# Fitting a minibinder to a HepT-like domain-containing protein

How can a small helical binder cover hydrophobic side chains while satisfying the charged groups beside them? This site on a HepT-like domain-containing protein poses that problem, mixing aromatic and aliphatic residues with arginines and acids across helices and a loop.

Target sequence: MEERIKVLLAELDAQGREILRLHASIENKVQLLRGVPENEDLTVSLAYKLHNLYSAYENMFKLVAGFFENQIEDFGSYHLSLLKRMLLAIEGIRPAMLTEDTYRILDELRGFRHVFRHAYSYQLDAERIVRLADKSVRLKQIFSGDFEDFTGKLRR

Starting binder sequence: MTKKEIIKLIAKKVIDWWFDNPGVDDDQIDDKLEELIKKYLPGSDVEEIFEEMENLELKSKFVD

This is the structural model for those sequences.
């Protein structure tokens, strides 16, 4: 079991690095867009980066769920989304991965990814997209603490 | 308005609605999209409209 946890931690660290690269890419795109705020191509590009950012977080959550929750034959996870399950500690199984503030920002990104994926519009409101991207800066900061708390508990 | 123009209008409407309602879950988003399809393209096959909206995404210059 300890060897399986070491493999999980390595996978989480690798996915964490991908998430950080996406955060940096978004921050750079926001700076470009603020210089030319009427540029629809930059706005759509930023929207795709936000879509991809949530997908990268979701991939990390799948690693956690796949490791801990597949061992529970009667686990009632079918009534809760993957993201909501990361907010909850599962007693005797795993700690919570997210605090409430981190969950709230991720839940907004989840909703955006869904609507953007299924109802694409080239005429996006740049101010709204930039506001969402600014929340991703806060997400990076608070998730760093959540991630270290979670992985620290797994090391013990 | 052409069918394609109506589909683009629907996409804009659901995105604008979502920004006004960011706490909704994915099922609620899908329900809103279906509502708009039935309103603006009555009698259409909703699944065919979903597929056509995905094709508009594939035409985006910034697909990664």
């Amino acid at each position: 079991m300890e060897e399986r946890i070491k493999v999980l931690l390595a996978e989480l660290d690798a996915q964490g690095r991908e998430i950080l690269r996406l955060h940096a890419s978004i921050e750079n795109k926001v700076q470009l867009l603020r210089g030319v705020p009427e540029n629809e191509d930059l706005t759509v590009s930023l929207a795709y980066k936000l879509h991809n950012l949530y997908s990268a977080y979701e991939n990390m959550f799948k690693l956690v769920a796949g490791f801990f929750e597949n061992q529970i034959e009667d686990f009632g996870s079918y009534h809760l989304s993957l993201l909501k399950r990361m907010l909850l500690a599962i007693e005797g199984i795993r700690p919570a991965m997210l605090t409430e503030d981190t969950y709230r920002i991720l839940d907004e990104l989840r909703g955006f990814r869904h609507v953007f994926r299924h109802a694409y519009s080239y005429q996006l409101d740049a101010e709204r997209i930039v506001r969402l991207a600014d929340k991703s800066v806060r997400l990076k900061q608070i998730f760093s603490g959540d991630f270290e708390d979670f992985t620290g508990k797994l090391r013990r | 308005m052409t069918k394609k123009e109506i589909i683009k209008l629907i996409a804009k409407k659901v995105i604008d609605w979502w920004f006004d309602n960011p706490g909704v879950d994915d099922d609620q988003i899908d329900d809103k999209l279906e509502e708009l399809i039935k309103k603006y393209l009555p009698g259409s096959d909703v699944e065919e409209i979903f597929e056509e909206m995905e094709n508009l995404e594939l035409k985006s210059k910034f697909v990664d």

All structures and binding outcomes here are predictions from a modelled interface, not measurements. Each variant is made from the template, the best design so far. Replacements are always in the binder, and target residues are identified as such.

## Glutamate 57 to aspartate, aspartate 64 to serine

Problem: What follows from shortening an acid in helix 3 and neutralizing the last side chain?

Solution: Predicted binding is about the same, and the template stays. Asp57 gives up the packing of Glu57 against target Arg117 and Tyr120, while position 64 remains unengaged. New contacts elsewhere, with target His118 and Tyr48, may compensate.

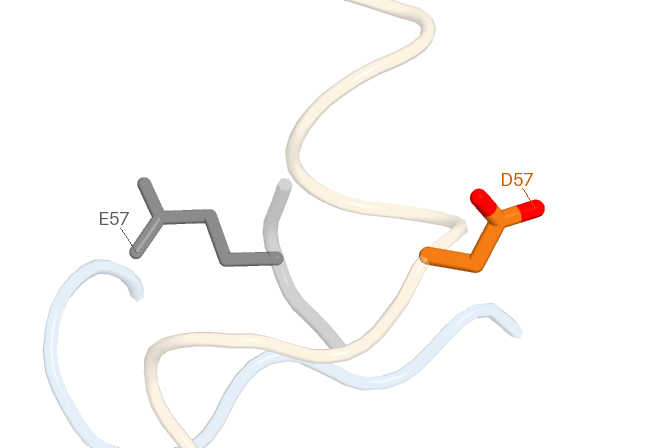
Glutamate 57 to aspartate, old side chain gray and new orange; target residues, blue in close-ups, are too distant to appear. Only one of the repeated predictions is pictured each time, with dashes for its possible hydrogen bonds; the text follows the consensus of the predictions, so the two can differ.

## Tryptophan 17 to phenylalanine, tryptophan 18 to tyrosine, methionine 53 to leucine

Problem: How do smaller rings in helix 1 fare alongside a branched residue in helix 3?

Solution: The calculation strongly disfavors them and finds no reliable pose. In the template, Trp18 lies against target Glu108, Gly111, Phe112 and Val115, Met53 meets target Ala119, and Trp17 has no steady partner. Losing the broad ring at 18 is a plausible cause, though it is not isolated.

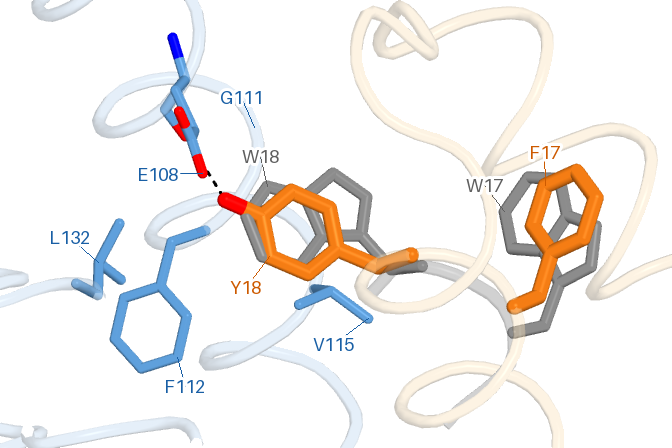
Tryptophan 18 to tyrosine and tryptophan 17 to phenylalanine, with target Gly111, Phe112 and Val115.

## Phenylalanine 19 to valine, proline 22 to asparagine, leucine 33 to asparagine

Problem: What if helix 1 loses a ring while the following loop and helix 2 gain amides?

Solution: A large loss is predicted, with no dependable pose. The template's Phe19 packs against target Phe112, Arg128 and Ile129, Pro22 meets target Glu108, and Leu33 grazes the site. The replacements probably remove too much nonpolar surface.

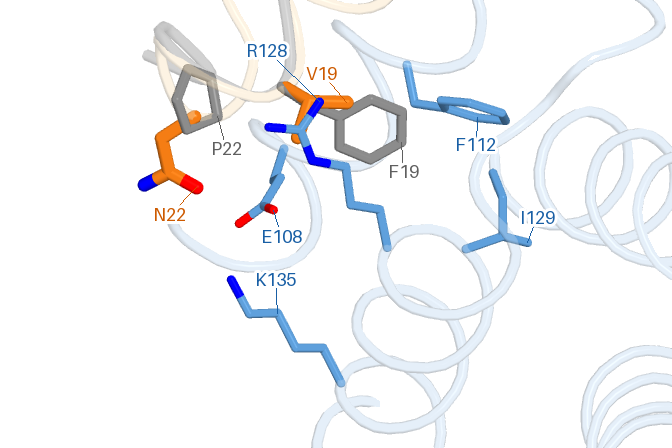
Phenylalanine 19 to valine and proline 22 to asparagine, with target Glu108, Phe112 and Ile129.

## Isoleucine 15 to phenylalanine, phenylalanine 19 to methionine, leucine 33 to phenylalanine

Problem: What does redistributing rings across helices 1 and 2 do?

Solution: The variant scores far below the template. Phe15 reaches beyond target Leu124 to Phe112 and its neighbors, and Phe33 meets target His118. However, Met19 keeps only target Arg128, the pose shifts, and Asp16 loses its salt bridge to that arginine. The added packing apparently cannot offset these changes.

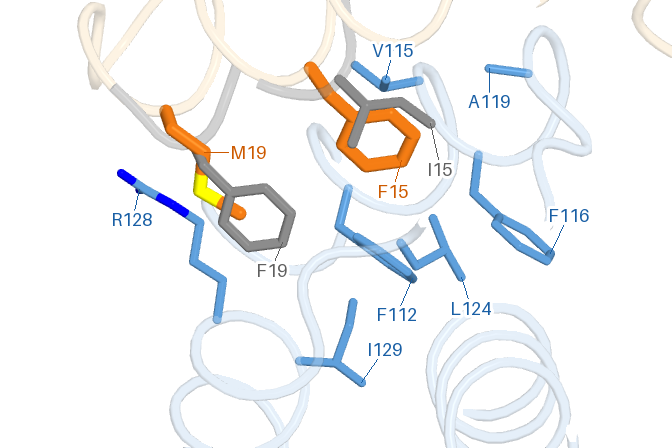
Isoleucine 15 to phenylalanine and phenylalanine 19 to methionine, with target Phe112, Leu124 and Arg128.

## Alanine 11 to valine, tryptophan 18 to histidine

Problem: How does helix 1 respond when one side chain grows and another shrinks?

Solution: The modelled interaction gets much weaker, and its geometry is uncertain. Histidine is smaller and more polar than tryptophan and may cover the target helix poorly. Valine might also crowd target Ala119, where Ala11 rests.

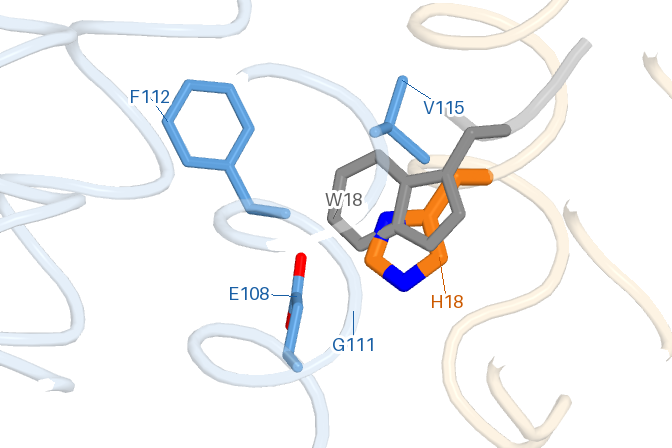
Tryptophan 18 to histidine, with target Glu108, Gly111, Phe112 and Val115.

## Tryptophan 18 to serine, aspartate 26 to glutamate

Problem: What comes of a small hydroxyl side chain in helix 1 and a longer acid in helix 2?

Solution: The pair is predicted to diminish binding sharply, leaving no trustworthy pose. Serine offers little of tryptophan's surface, and glutamate may misplace the charge that Asp26 pairs with target Arg110.

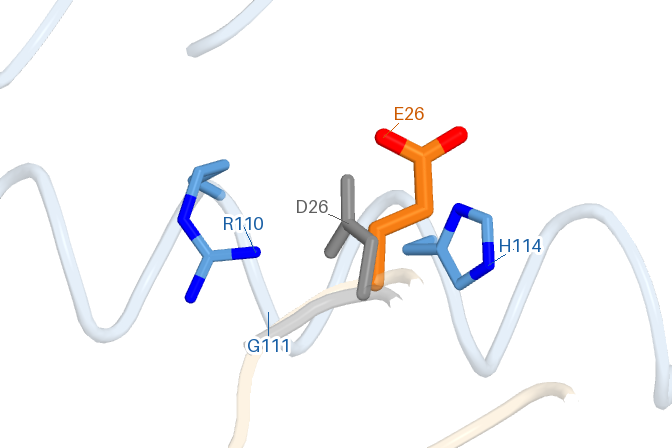
Aspartate 26 to glutamate, with target Arg110, Gly111 and His114.

## Isoleucine 15 to phenylalanine, isoleucine 29 to asparagine

Problem: What if one helical isoleucine turns aromatic and another polar?

Solution: The predicted loss is large. Phe15 again broadens its contacts, but Asn29 loses target Gly111 while keeping His114 and Val115. Binder Val14, Phe19 and Pro22 also lose packing. Both Phe15 variants fare badly, hinting that the ring disturbs its neighbors, though neither tests it alone.

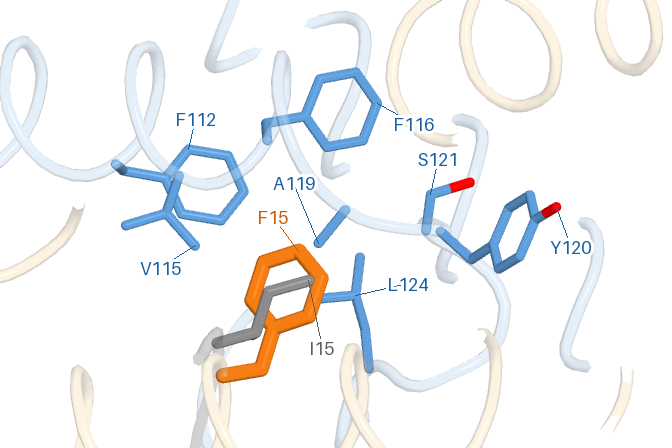
Isoleucine 15 to phenylalanine, with target Phe112, Val115, Phe116 and Leu124.

## Aspartate 26 to lysine, aspartate 64 to tyrosine

Problem: How does a charge reversal in helix 2 combine with a terminal ring?

Solution: It is heavily disfavored by the calculation, with no credible pose. Asp26 forms a salt bridge with target Arg110, which lysine would likely repel. Asp64 has no steady contact to lose, and the tyrosine's effect is unknown.

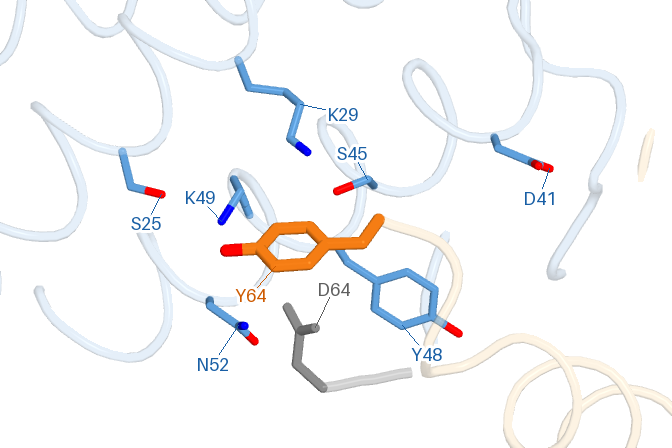
Aspartate 64 to tyrosine, overlaid on the template's pose, with target Ser45, Tyr48 and Lys49.

## Lysine 13 to methionine, tryptophan 18 to tyrosine

Problem: What happens when helix 1 sheds a charge and trades indole for phenol?

Solution: This variant scores well below the template. Neither residue at 13 engages the target. Tyr18 hydrogen bonds to the backbone of target Glu108 and Phe112 but no longer packs against Glu108, suggesting that broad coverage matters more here than added polar bonds.

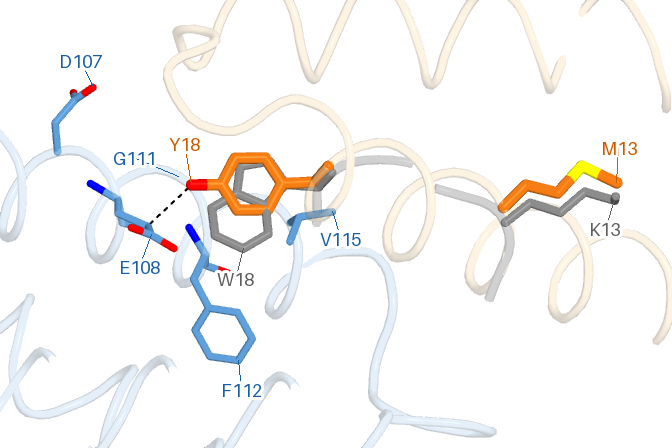
Tryptophan 18 to tyrosine and lysine 13 to methionine, with target Glu108 and Phe112.

## Alanine 11 to serine, leucine 56 to asparagine

Problem: What do small polar groups in helices 1 and 3 bring?

Solution: They bring a predicted gain, and this variant becomes the template. In a shifted pose, Ser11 keeps alanine's contact with target Ala119 and hydrogen bonds to the backbone of target Tyr120 and Ser121. Where Leu56 only grazes that tyrosine, Asn56 packs against it and bonds to the target's Ala119 backbone. Satisfying this loop seems to outweigh losses that include the Asp16 salt bridge.

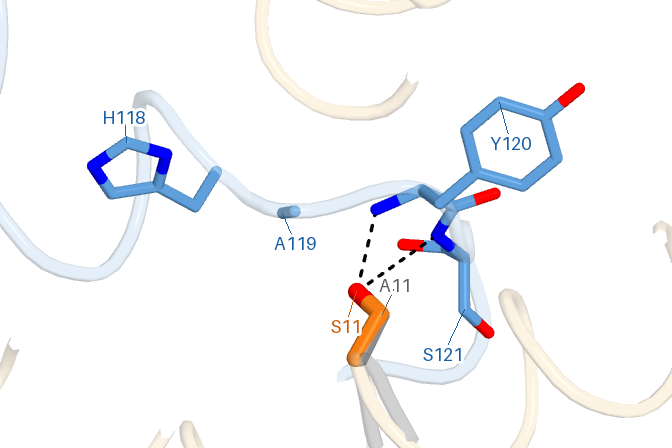
Alanine 11 to serine, with target Ala119, Tyr120 and Ser121.

## Aspartate 25 to tyrosine, lysine 61 to tyrosine

Problem: How do tyrosines fare in place of charged loop residues?

Solution: The modelled interaction gets weaker. Position 25 only brushes target Arg110 either way. Lys61 packs against and hydrogen bonds to target Tyr122, whereas Tyr61 finds no lasting partner, making it the likelier cause.

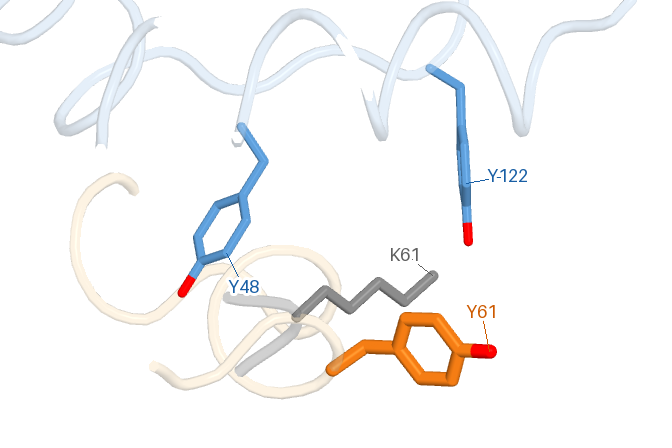
Lysine 61 to tyrosine, with target Tyr48 and Tyr122.

## Phenylalanine 19 to leucine, aspartate 20 to threonine, glutamate 54 to aspartate

Problem: What if helix 1 gives up a ring and a charge while an acid in helix 3 shortens?

Solution: Predicted binding falls steeply. Leu19 retains target Arg128 but misses Phe112 and Ile129, and Thr20 loses the salt bridge to that arginine. Asp54 exchanges packing on target His118 for a hydrogen bond, apparently too little compensation.

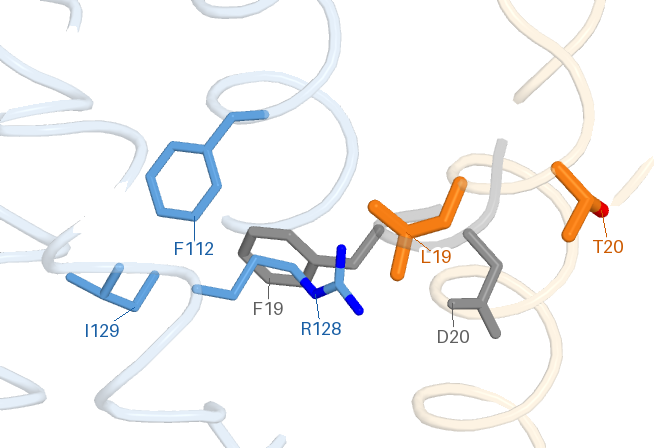
Phenylalanine 19 to leucine and aspartate 20 to threonine, with target Phe112, Arg128 and Ile129.

## Lysine 8 to arginine, glutamate 57 to phenylalanine

Problem: What results from a different base in helix 1 and a ring in helix 3?

Solution: The calculation favors the pair, and both enter the template. The pose shifts, and Phe57 nestles among target Tyr48, His51, Phe116, Arg117 and Tyr120, where Glu57 has no stable contact. Arg8 loses lysine's packing on target Tyr120, so filling this largely aromatic pocket is the more plausible source of the gain.

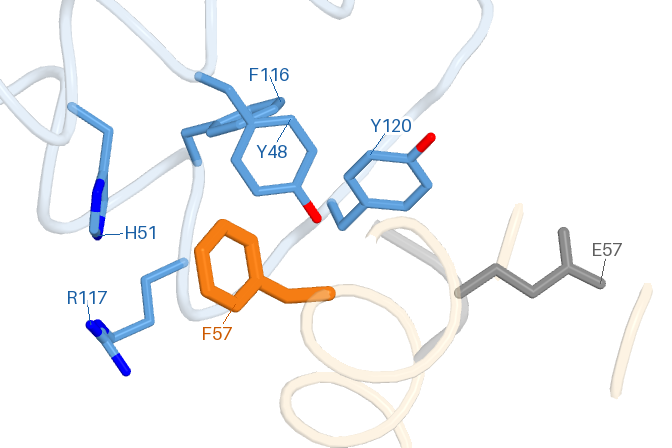
Glutamate 57 to phenylalanine, with target Tyr48, His51, Phe116 and Tyr120.

## Phenylalanine 19 to aspartate, phenylalanine 57 to valine

Problem: How do an acid and a short branched residue compare with two helical rings?

Solution: They score far below the template, with no reliable pose. Asp19 would put charge beside target Phe112 and Ile129, and Val57 is probably too short for the pocket that Phe57 fills.

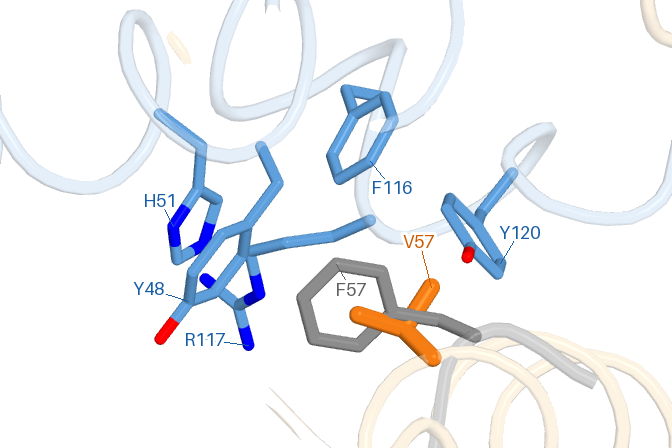
Phenylalanine 57 to valine, with target Tyr48, His51 and Phe116.

## Aspartate 25 to serine, aspartate 26 to asparagine, valine 63 to alanine

Problem: What follows from neutralizing the start of helix 2 and trimming a tail side chain?

Solution: These replacements are predicted to boost binding and are carried forward. Asn26 exchanges the salt bridge with target Arg110 for a hydrogen bond and stays against His114, while Ser25 remains peripheral. Unlike valine, Ala63 packs against target Tyr48. Nearby, Phe62 gains target Ser45 and Tyr48, and Lys61 forms a salt bridge with target Asp41. The benefit may therefore come from the tail.

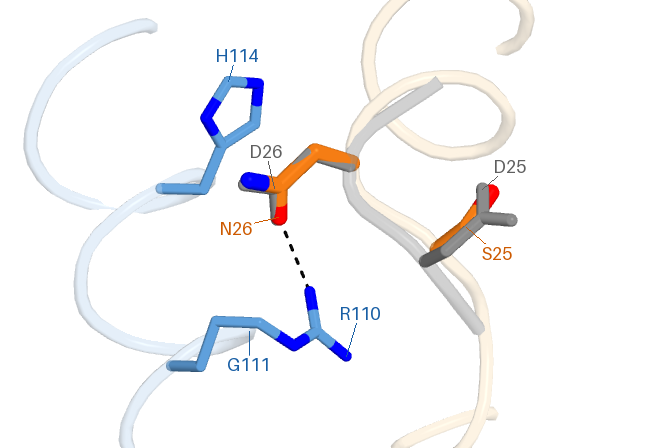
Aspartate 26 to asparagine and aspartate 25 to serine, with target Arg110 and His114.

## Aspartate 16 to glutamate, phenylalanine 57 to methionine

Problem: What do more flexible side chains in helices 1 and 3 do?

Solution: The result is a predicted loss. Glu16 lacks the backbone hydrogen bond between Asp16 and target Arg128, and Asn56 stops packing against target Tyr120. Met57 keeps all of phenylalanine's partners, so the contacts do not show whether it contributes.

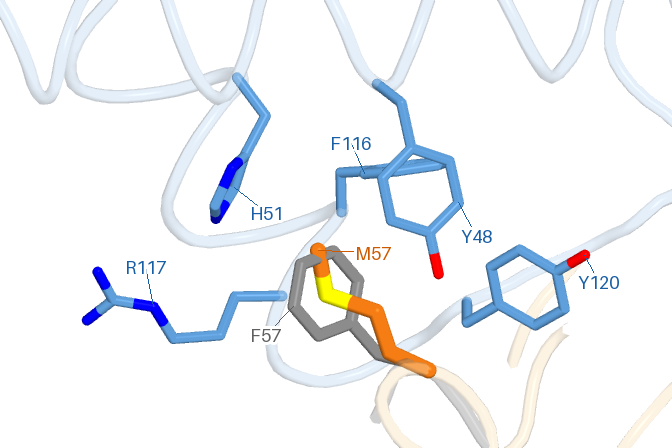
Phenylalanine 57 to methionine, with target Tyr48, Phe116 and Tyr120.

## Lysine 12 to serine, serine 60 to tryptophan

Problem: What if helix 1 loses bulk and the tail gains it?

Solution: The modelled interaction weakens greatly. Lys12 has only glancing contacts to lose, but Ser60 fits against target Tyr48 and Tyr120, hydrogen bonding to the latter. Trp60 merely skims target Ala119, the pose moves, and the tail releases target Asp41. The indole is probably too large here.

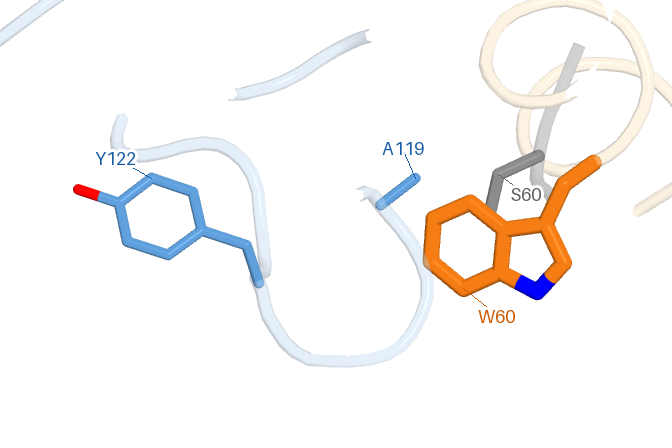
Serine 60 to tryptophan, with target Ala119 and Tyr122.

## Serine 11 to tyrosine, asparagine 26 to glutamate, leucine 58 to tryptophan

Problem: How does a larger residue in each helix fare?

Solution: The calculation strongly disfavors the variant. Tyr11 packs against the target loop but loses serine's bond to its Tyr120 backbone. Glu26 rests on target Arg110 without asparagine's hydrogen bond, and Val24 loses its own bond to that arginine. Trp58, like leucine, hardly reaches the target. Packing seems a poor substitute for these polar links.

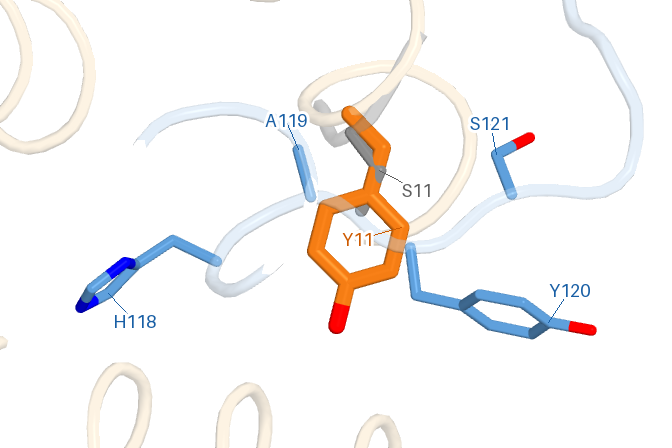
Serine 11 to tyrosine, with target Ala119, Tyr120 and Ser121.

## Arginine 8 to lysine, asparagine 26 to tyrosine, lysine 61 to arginine

Problem: What happens when two bases swap identities and helix 2 gains a ring?

Solution: Binding is predicted to diminish greatly. Position 8 stays unengaged, and Arg61 trades the salt bridge with target Asp41 for packing on Tyr48. With Tyr26, the hydrogen bonds from positions 24 and 26 to target Arg110 again disappear, suggesting that larger residues disrupt this corner.

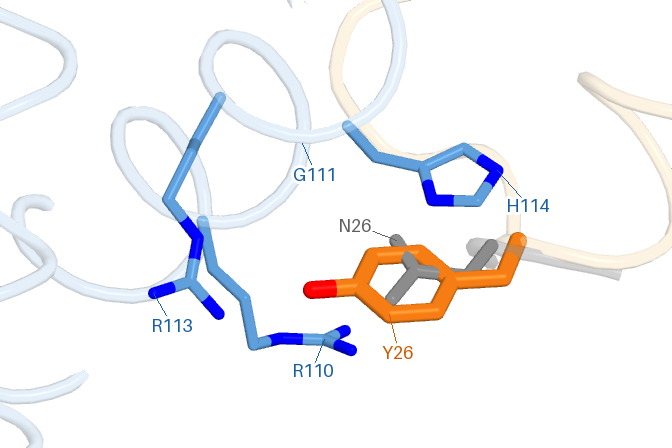
Asparagine 26 to tyrosine, with target Arg110, Arg113 and His114.

## What this target wants from a binder

The best design scores far above the start in predicted binding, with a confidently modelled interface. It carries the replacements Arg8, Ser11, Ser25, Asn26, Asn56, Phe57 and Ala63.

Final sequence: MTKKEIIRLISKKVIDWWFDNPGVSNDQIDDKLEELIKKYLPGSDVEEIFEEMENNFLKSKFAD

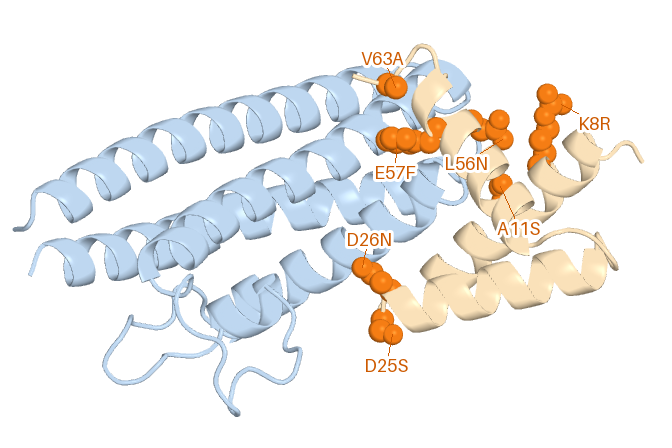
The final complex, target pale blue and binder pale orange, with side chains changed from the start as orange spheres.

Because replacements come in groups, each position's role is an inference. The predictions favor three aromatic anchors on the binder: Trp18 over target Gly111 and Val115, Phe19 against target Phe112 and Ile129, and Phe57 among target Tyr48, His51, Phe116 and Tyr120.

Around them, they favor compact polar residues: Ser11 and Asn56 at the target loop, Asp16 and Asp20 by target Arg128, and asparagine or aspartate at 26 by target Arg110. In the tail, small Ser60 and Ala63 join Phe62 against target Tyr48, while Lys61 pairs with target Asp41.

The predictions argue against shrinking the anchors, adding bulk at binder positions 11, 15, 26 or 60, and making Ile29 polar. New contacts are best weighed against those they displace.